# A nanobody against a halobacterial dehydratase

The target was a dehydratase from Halobacteria, possibly a single domain of the protein.

Target sequence: MTTTPTEGETRTFSRTFTNEEVAAFADLSGDRGQHHVEGETPMVHGLLTATLPTKIGGDMDFIAREMTFQFRRPVYVGEEITCETTVEDVVSSPERHEMVVSFACKNEDDEVVLAGDIDGVIFRN

Starting nanobody: QVQLVESGGALVQPGGSLRLSCAASGFTSSSYIARWYRQAPGKEREWVAGMEKFGLGTSYEDSVKGRFTISRDDARNTVYLQMNSLKPEDTAVYYCNVERLRDYWGQGTQVTVSS

A model of the two together, with the target as the first chain:
Amino acid sequence: MTTTPTEGETRTFSRTFTNEEVAAFADLSGDRGQHHVEGETPMVHGLLTATLPTKIGGDMDFIAREMTFQFRRPVYVGEEITCETTVEDVVSSPERHEMVVSFACKNEDDEVVLAGDIDGVIFRN
Amino acid sequence: QVQLVESGGALVQPGGSLRLSCAASGFTSSSYIARWYRQAPGKEREWVAGMEKFGLGTSYEDSVKGRFTISRDDARNTVYLQMNSLKPEDTAVYYCNVERLRDYWGQGTQVTVSS
Repeated sequence: MTTTPTEGETRTFSRTFTNEEVAAFADLSGDRGQHHVEGETPMVHGLLTATLPTKIGGDMDFIAREMTFQFRRPVYVGEEITCETTVEDVVSSPERHEMVVSFACKNEDDEVVLAGDIDGVIFRN
Repeated sequence: QVQLVESGGALVQPGGSLRLSCAASGFTSSSYIARWYRQAPGKEREWVAGMEKFGLGTSYEDSVKGRFTISRDDARNTVYLQMNSLKPEDTAVYYCNVERLRDYWGQGTQVTVSS
């Protein structure tokens, strides 16, 4: 069941990425860059960090049409990353809610590691 | 919540320069078309300059071409209009416009070019 989105609505989701998750993502994606596979604290793939805002979108049955990601700082295994999304605008029709959702993901020092926004839709029943 | 706030309008002598700013809140990226319009007293609002998404292209009304430059600072989510060699006919209220899901407008900033 989809919910009706509200301008200004926020959602949060946090993850601490593990070695196992980075290794699995390297296998799944094929991205085995040296910085992702070597050492005790490899760098998390940018697209793996981007699963934070897309997981929040998935919880809303949001279908993204355009995503813009700004990778502002590297993320390493063991860092807790918190993503906050905000519904910035909604244009509704009988068939769907068209939306712009902004997000920022921050590390434990409150520094932005990933930011951007997503245009997309939630279909109405 | 999308808001556009213009600033930088002032009284300036002919030949002077000004930089207008349009601070956009509610968007984190530059995935929008940005434009400047102006409206002189007793006239209709007219387009001045535009910038495609991500700064991929710019365009200008003929009378300002070579004197005005639209730009953006993505880190501050701010659109600028640099106005050089100002003339009395540039006197107007300048409006920031952003197009994404819909058109968003600021409240305008007054530019007066006068001796």

The site lay mostly on β-strands, where acidic residues (Glu66, Glu88, Asp89, Glu98, Asp117, Asp119) mingled with Thr68, Val90, Val91, Met99 and Val100. A target loop supplied Glu7. Numbering runs sequentially along each chain, not by an antibody scheme.

Every structure and binding effect described here was computed, and none was measured. Each candidate was built from and compared with the template, the best design up to that point.

## Binder position 31 and the CDR3 loop

Under a mutation putting tyrosine in place of Ser31, in CDR1, the predicted affinity moved upward. Serine had offered only a hydrogen bond to the target's Glu66. Tyrosine kept that bond and laid its ring against Glu66, Thr68, Val100, Asp117 and Asp119, probably covering surface that serine was too short to reach. The pose shifted, and binder Gln1 and Phe27 gave up contacts. This candidate became the template.

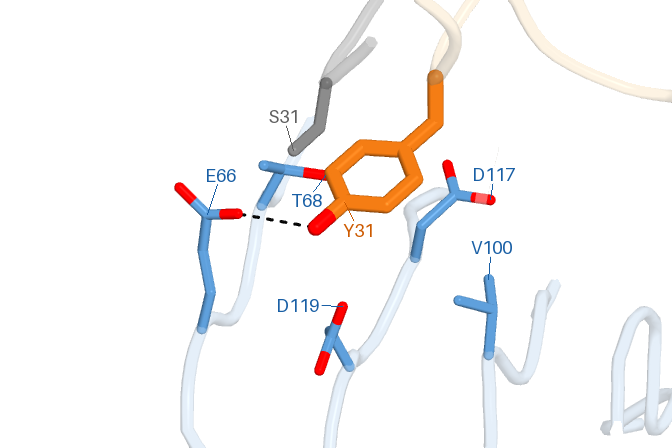
Tyrosine in place of Ser31 near target Glu66, Thr68, Val100, Asp117 and Asp119, with the old side chain gray, the new one orange and target residues blue. Only one of the repeated predictions is pictured each time, with dashes for its possible hydrogen bonds; the text follows the consensus of the predictions, so the two can differ.

With tyrosine in place of Leu101, in CDR3, the binder was predicted to fall far short of the template. Leucine had nestled against the target's Asp89, Val91, Glu98, Met99 and Val100, its backbone hydrogen-bonded to Asp89. No reliable pose emerged for the candidate, so a poor fit of the longer, rigid ring was only an inference.

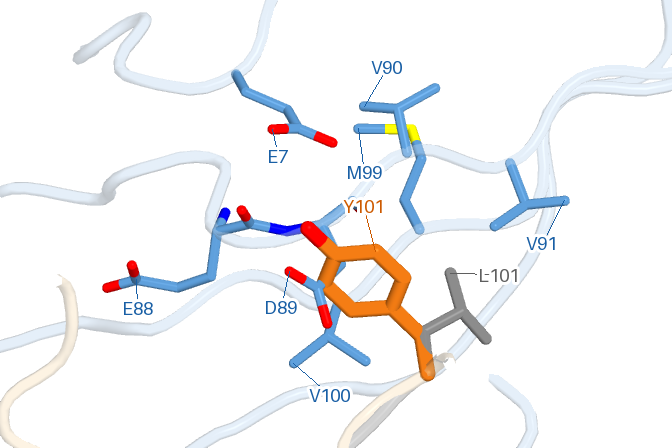
Tyrosine in place of Leu101, overlaid on the template's pose, near target Asp89, Val91, Met99 and Val100.

According to the prediction, lysine in place of Arg102 made the binder better at holding the target. Arginine had formed salt bridges with the target's Glu7 and Asp89 and a hydrogen bond to the Val90 backbone. Lysine retained the Glu7 bridge, bonded to Asp89 through its own backbone, and rested against Asp89 and Val91. The slimmer side chain may have settled closer while preserving the positive charge. Lys102 joined the template.

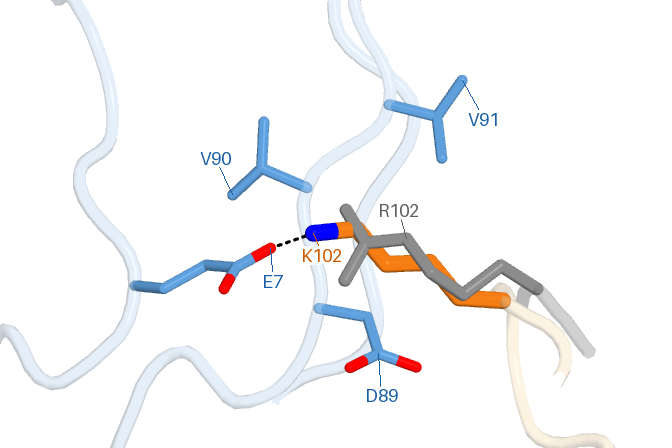
Lysine in place of Arg102, with target Glu7, Asp89, Val90 and Val91.

Next came tyrosine in place of Arg100, also in CDR3. Predicted verdict: a severely impaired binder. Arginine had paired its charge with the target's Glu88 and Asp89 and leaned on Val100. The candidate could not be placed with confidence, leaving open whether the missing charge or the ring's shape was responsible.

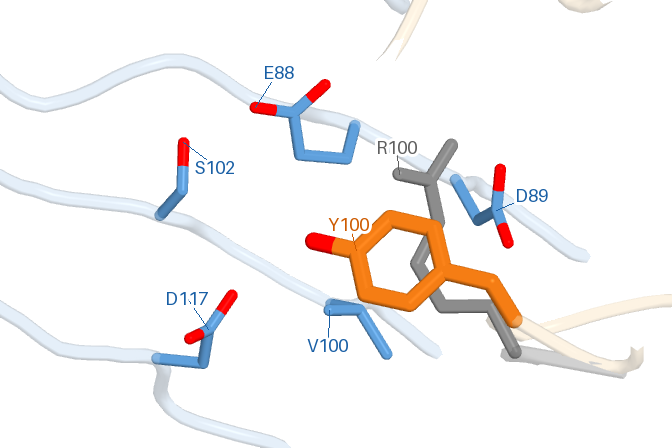
Tyrosine in place of Arg100, overlaid on the template's pose, near target Glu88, Asp89 and Val100.

For the binder carrying leucine in place of Tyr104, at the end of CDR3, the computed association was strongly disfavored. Tyrosine had both pressed against the target's Asp89 and hydrogen-bonded to it. Leucine, shorter and without a hydroxyl, made no lasting contact, and binder Lys102 also lost its hold on Asp89. The tyrosine seemed to help seat the surrounding loop.

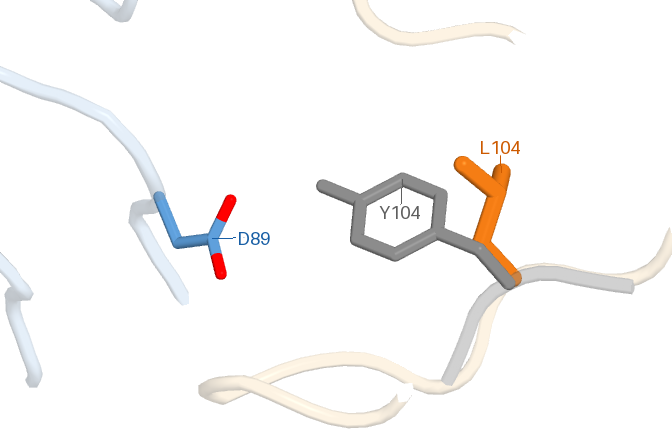
Leucine in place of Tyr104, with target Asp89.

## CDR2 and its neighboring loops

Under glycine in place of Tyr31, arginine in place of Lys53 and arginine in place of Lys102, the predicted affinity dropped steeply. Glycine surrendered the ring's contacts, and the pose shifted. In CDR2, Arg53 made a salt bridge to the target's Glu66, which lysine had only grazed, while Arg102 bridged to Asp89 but not Glu7. Undoing both earlier gains probably outweighed the new pairing, though the mutations were not separated.

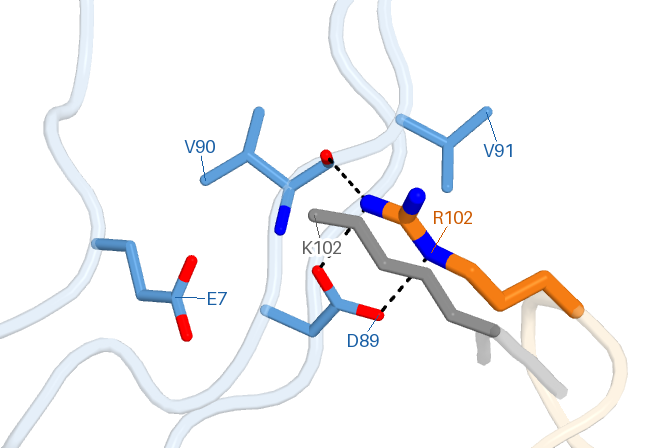
Arginine in place of Lys102, with target Glu7, Asp89, Val90 and Val91.

With tyrosine in place of Phe54, in CDR2, the modelled binder roughly matched the template. The ring still lay on the target's Thr68, and its added hydroxyl allowed a hydrogen bond to Asp117. Binder Tyr31, however, lost its packing against Glu66 and Thr68, which may have cancelled the benefit. The template kept Phe54.

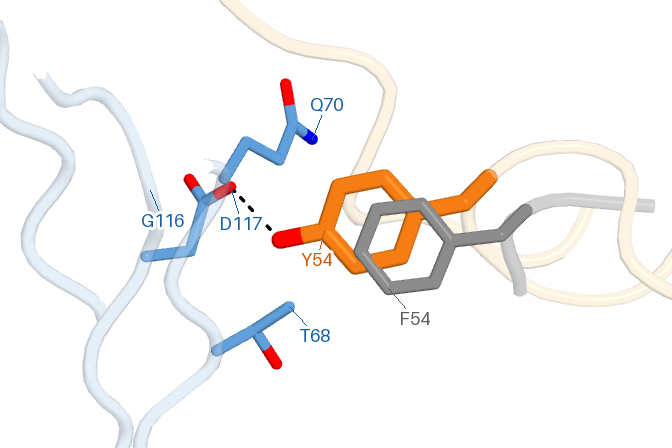
Tyrosine in place of Phe54, with target Thr68, Gln70 and Asp117.

According to the prediction, leucine in place of Tyr31 made the binder far worse at holding the target. Leucine touched the target's Asp117 and Asp119 but no longer reached Glu66, Thr68 or Val100, and binder Lys102 slipped off Asp89. A hydrophobic side chain was apparently not enough without tyrosine's reach and polar tip.

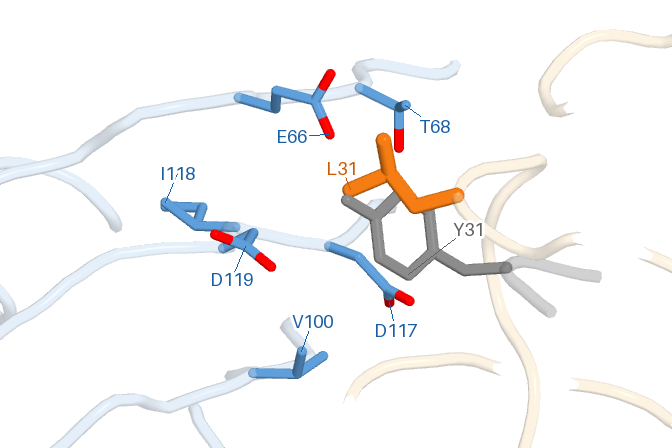
Leucine in place of Tyr31, with target Glu66, Thr68, Val100, Asp117 and Asp119.

Another candidate combined arginine in place of Tyr31, isoleucine in place of Leu101 and asparagine in place of Tyr104. Predicted verdict: a much weaker binder. The original residues had covered the target's Glu66 region, its valine patch and Asp89, respectively. With all of them changed, no dependable pose was found, and the loss could not be assigned to any one mutation.

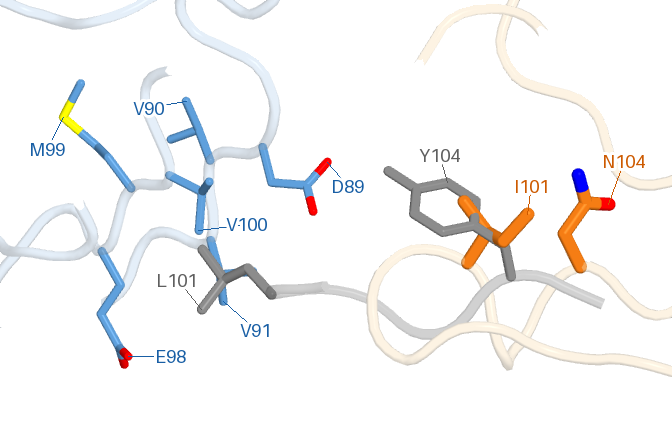
Isoleucine in place of Leu101 and asparagine in place of Tyr104, overlaid on the template's pose, near target Asp89, Val91 and Val100.

## Binder position 28 beside target Glu88

For the binder carrying asparagine in place of Thr28, in CDR1, the computed association was on par with the template's. Threonine had hydrogen-bonded to the target's Glu88. The asparagine did likewise and also bonded to Ser102. Polar bonds must compete with water, which may be why the extra one brought no clear advantage. Thr28 stayed for now.

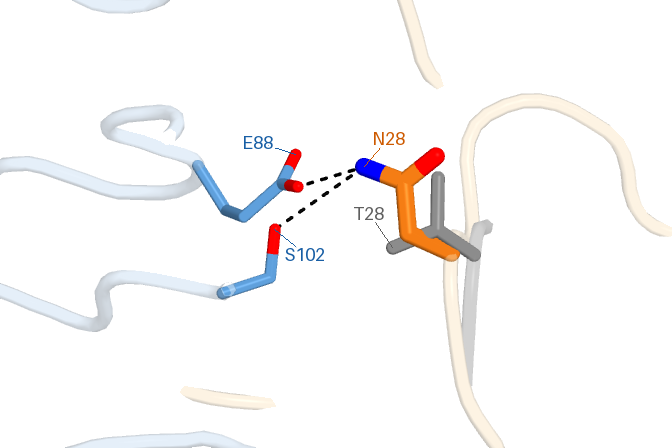
Asparagine in place of Thr28, with target Glu88 and Ser102.

Under phenylalanine in place of Thr28, the predicted affinity moved downward. The nonpolar ring could not replace the hydrogen bond to the target's Glu88 and found no steady partner. Binder Leu101 also came away from target Val90 and Val91, though it gained Val100. Position 28 appeared to suit a small polar residue.

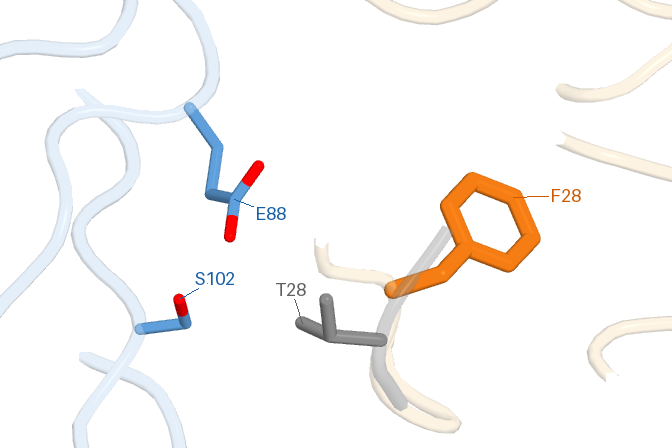
Phenylalanine in place of Thr28, with target Glu88 and Ser102.

## CDR3 along target Asp89

With asparagine alone in place of Tyr104, the binder was expected to underperform the template by a wide margin. No trustworthy pose remained. Asparagine can donate hydrogen bonds, but it was probably too short to stand in for tyrosine against the target's Asp89. This mutation could by itself have accounted for the poor showing of the earlier combination containing it.

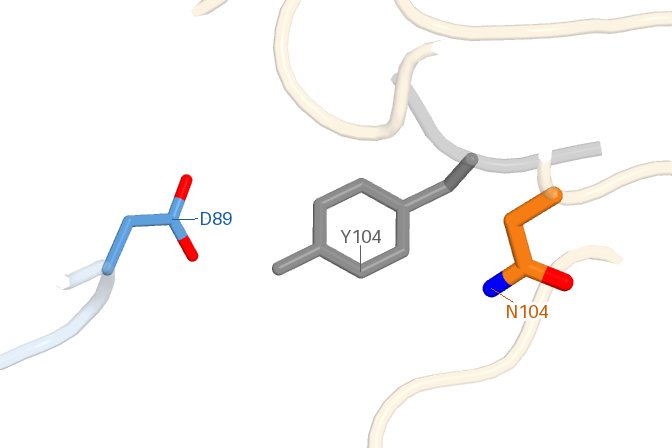
Asparagine in place of Tyr104, overlaid on the template's pose, with target Asp89.

According to the prediction, tryptophan in place of Tyr31, methionine in place of Arg100 and isoleucine in place of Leu101 together made the binder worse at holding the target. Tryptophan covered the same target residues as tyrosine but hydrogen-bonded to Asp119 instead of Glu66. Methionine touched only Asp89, without arginine's salt bridges. Isoleucine preserved the backbone bond and most of leucine's packing, exchanging Val90 for Val100. Which change cost most remained unresolved.

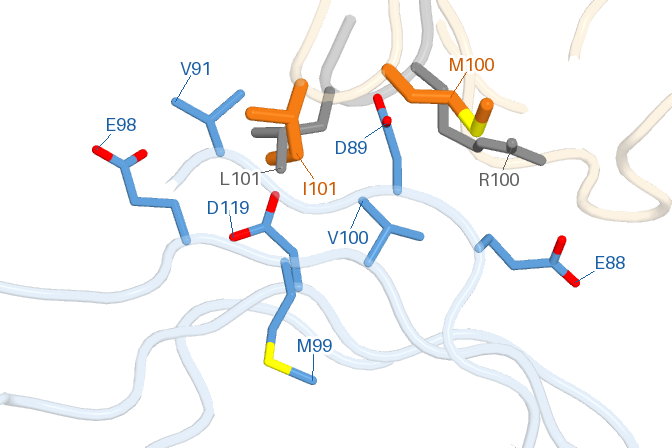
Isoleucine in place of Leu101 and methionine in place of Arg100, near target Glu88, Asp89, Val91 and Val100.

The following candidate had glutamine in place of Tyr104. Predicted verdict: an impaired binder, though less so than with leucine or asparagine. Glutamine established no persistent contact with the target's Asp89, and binder Lys102 again lost its packing and backbone bond there. Neither an amide nor an aliphatic chain seemed able to replace the hydroxyl-bearing ring.

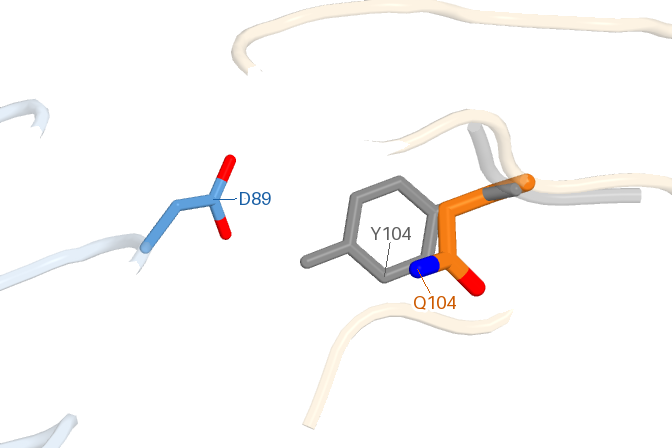
Glutamine in place of Tyr104, with target Asp89.

For the binder carrying tyrosine in place of Leu101, now tried alongside Lys102, the computed association was heavily disfavored. Leucine's contacts had run from the target's Asp89 through Val91 and across to Glu98 and Met99. As before, tyrosine yielded no credible pose, suggesting that this patch preferred a compact aliphatic group with either neighbor at binder position 102.

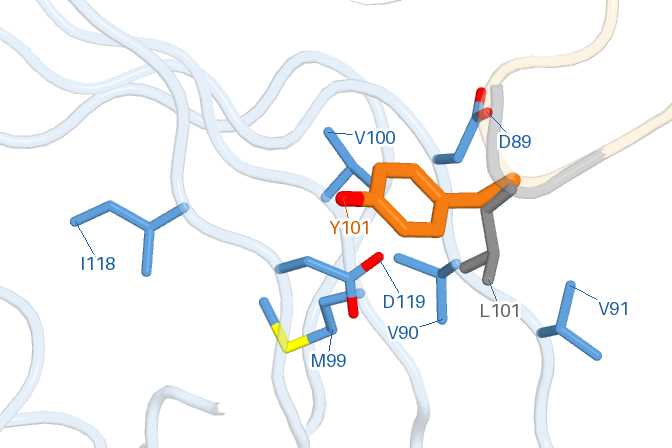
Tyrosine in place of Leu101, overlaid on the template's pose, near target Asp89, Val90, Val91 and Met99.

## The loops around target Asp117

Under lysine in place of Ser29, in CDR1, the predicted affinity declined. Serine had hydrogen-bonded to the target's Asp117. Lysine merely lay against that residue and formed no salt bridge, despite the opposite charges. Its amine probably sat too far out to replace the short-range bond.

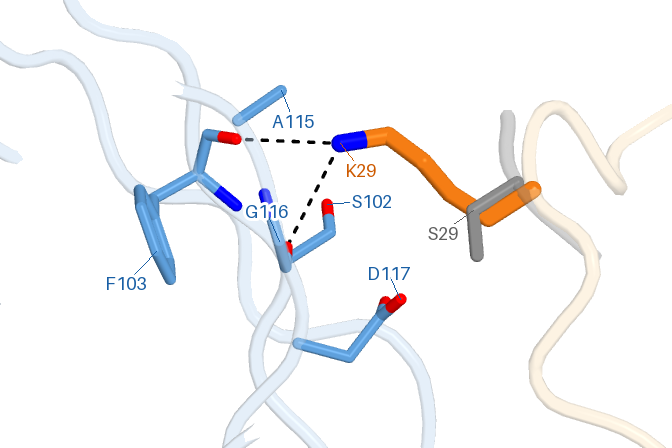
Lysine in place of Ser29, near target Ser102, Gly116 and Asp117.

With asparagine in place of Thr28, tyrosine in place of Phe54 and leucine in place of Arg100, the binder was predicted to outbind the template. Asn28 held the target's Glu88 through a backbone hydrogen bond, and Tyr54 touched Thr68 while both packing against and bonding to Asp117. Leu100 lay on Glu88 and Asp89, so arginine's salt bridges proved dispensable in this setting. Elsewhere, binder Tyr31 left Thr68 but gained a bond to Asp119, Ser29 met Glu88, and Leu101 reached Val100.

The first two mutations had each been neutral alone, but leucine was never tried by itself, so the gain belonged to the combination. All three were carried into the template.

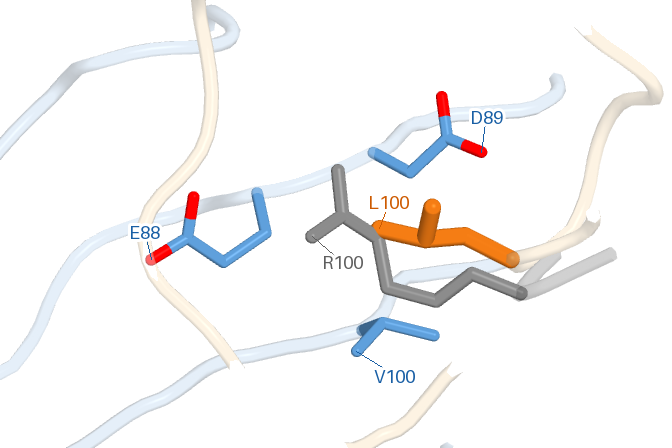
Leucine in place of Arg100, with target Glu88, Asp89 and Val100.

According to the prediction, phenylalanine in place of Tyr31 made the binder worse at holding the target. The ring still packed against the target's Glu66, Val100, Asp117 and Asp119, but the hydrogen bonds to Glu66 and Asp119 vanished. Since only the hydroxyl had been removed, those bonds very likely contributed.

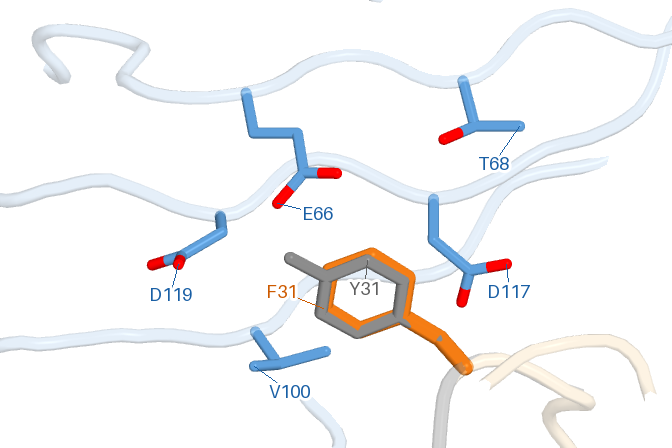
Phenylalanine in place of Tyr31, with target Glu66, Val100, Asp117 and Asp119.

A further candidate restored serine in place of Tyr31. Predicted verdict: a greatly impaired binder. Serine touched only the target's Asp117, and binder Ser29 and Leu100 lost their packing on Glu88. New hydrogen bonds from binder Asn28 and Tyr54 did not compensate. The drop exceeded that with phenylalanine, implying that the ring mattered as well as its hydroxyl.

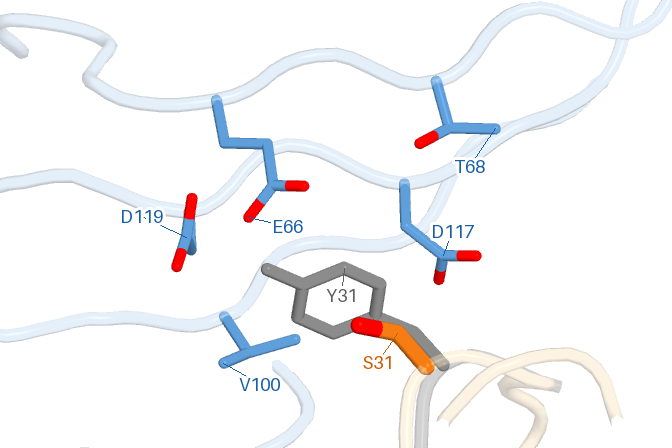
Serine in place of Tyr31, with target Glu66, Val100, Asp117 and Asp119.

## The whole interface

The best design carried Asn28, Tyr31, Tyr54, Leu100 and Lys102. It was predicted to bind far better than the starting nanobody, although its modelled interface was only moderately certain.

Final nanobody: QVQLVESGGALVQPGGSLRLSCAASGFNSSYYIARWYRQAPGKEREWVAGMEKYGLGTSYEDSVKGRFTISRDDARNTVYLQMNSLKPEDTAVYYCNVELLKDYWGQGTQVTVSS

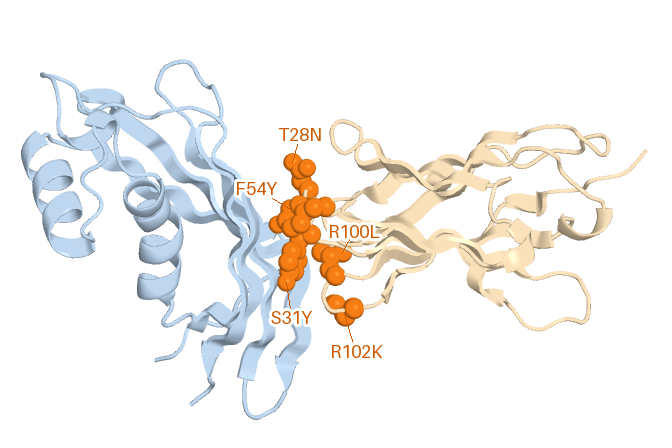
The final complex, with the target pale blue, the binder pale orange and side chains differing from the start as orange spheres.

Against this acidic surface, the predictions favored tyrosines that could both pack and hydrogen-bond: binder Tyr31 across target Glu66, Val100, Asp117 and Asp119, and binder Tyr104 on Asp89. They favored leucine at position 101 for the patch around target Val91 and Met99, and lysine over arginine at 102, beside Glu7 and Asp89. Small polar residues suited positions 28 and 29, facing Glu88 and Asp117. Tyr54 and Leu100 were favored only as a set with Asn28.

The predictions argued against tyrosine at binder positions 100 and 101, phenylalanine at 28, and shortening Tyr31 or Tyr104. They also gave no support to adding positive charge simply because the target was acidic: lysine at 29 lowered the computed affinity, while the best design did without Arg100.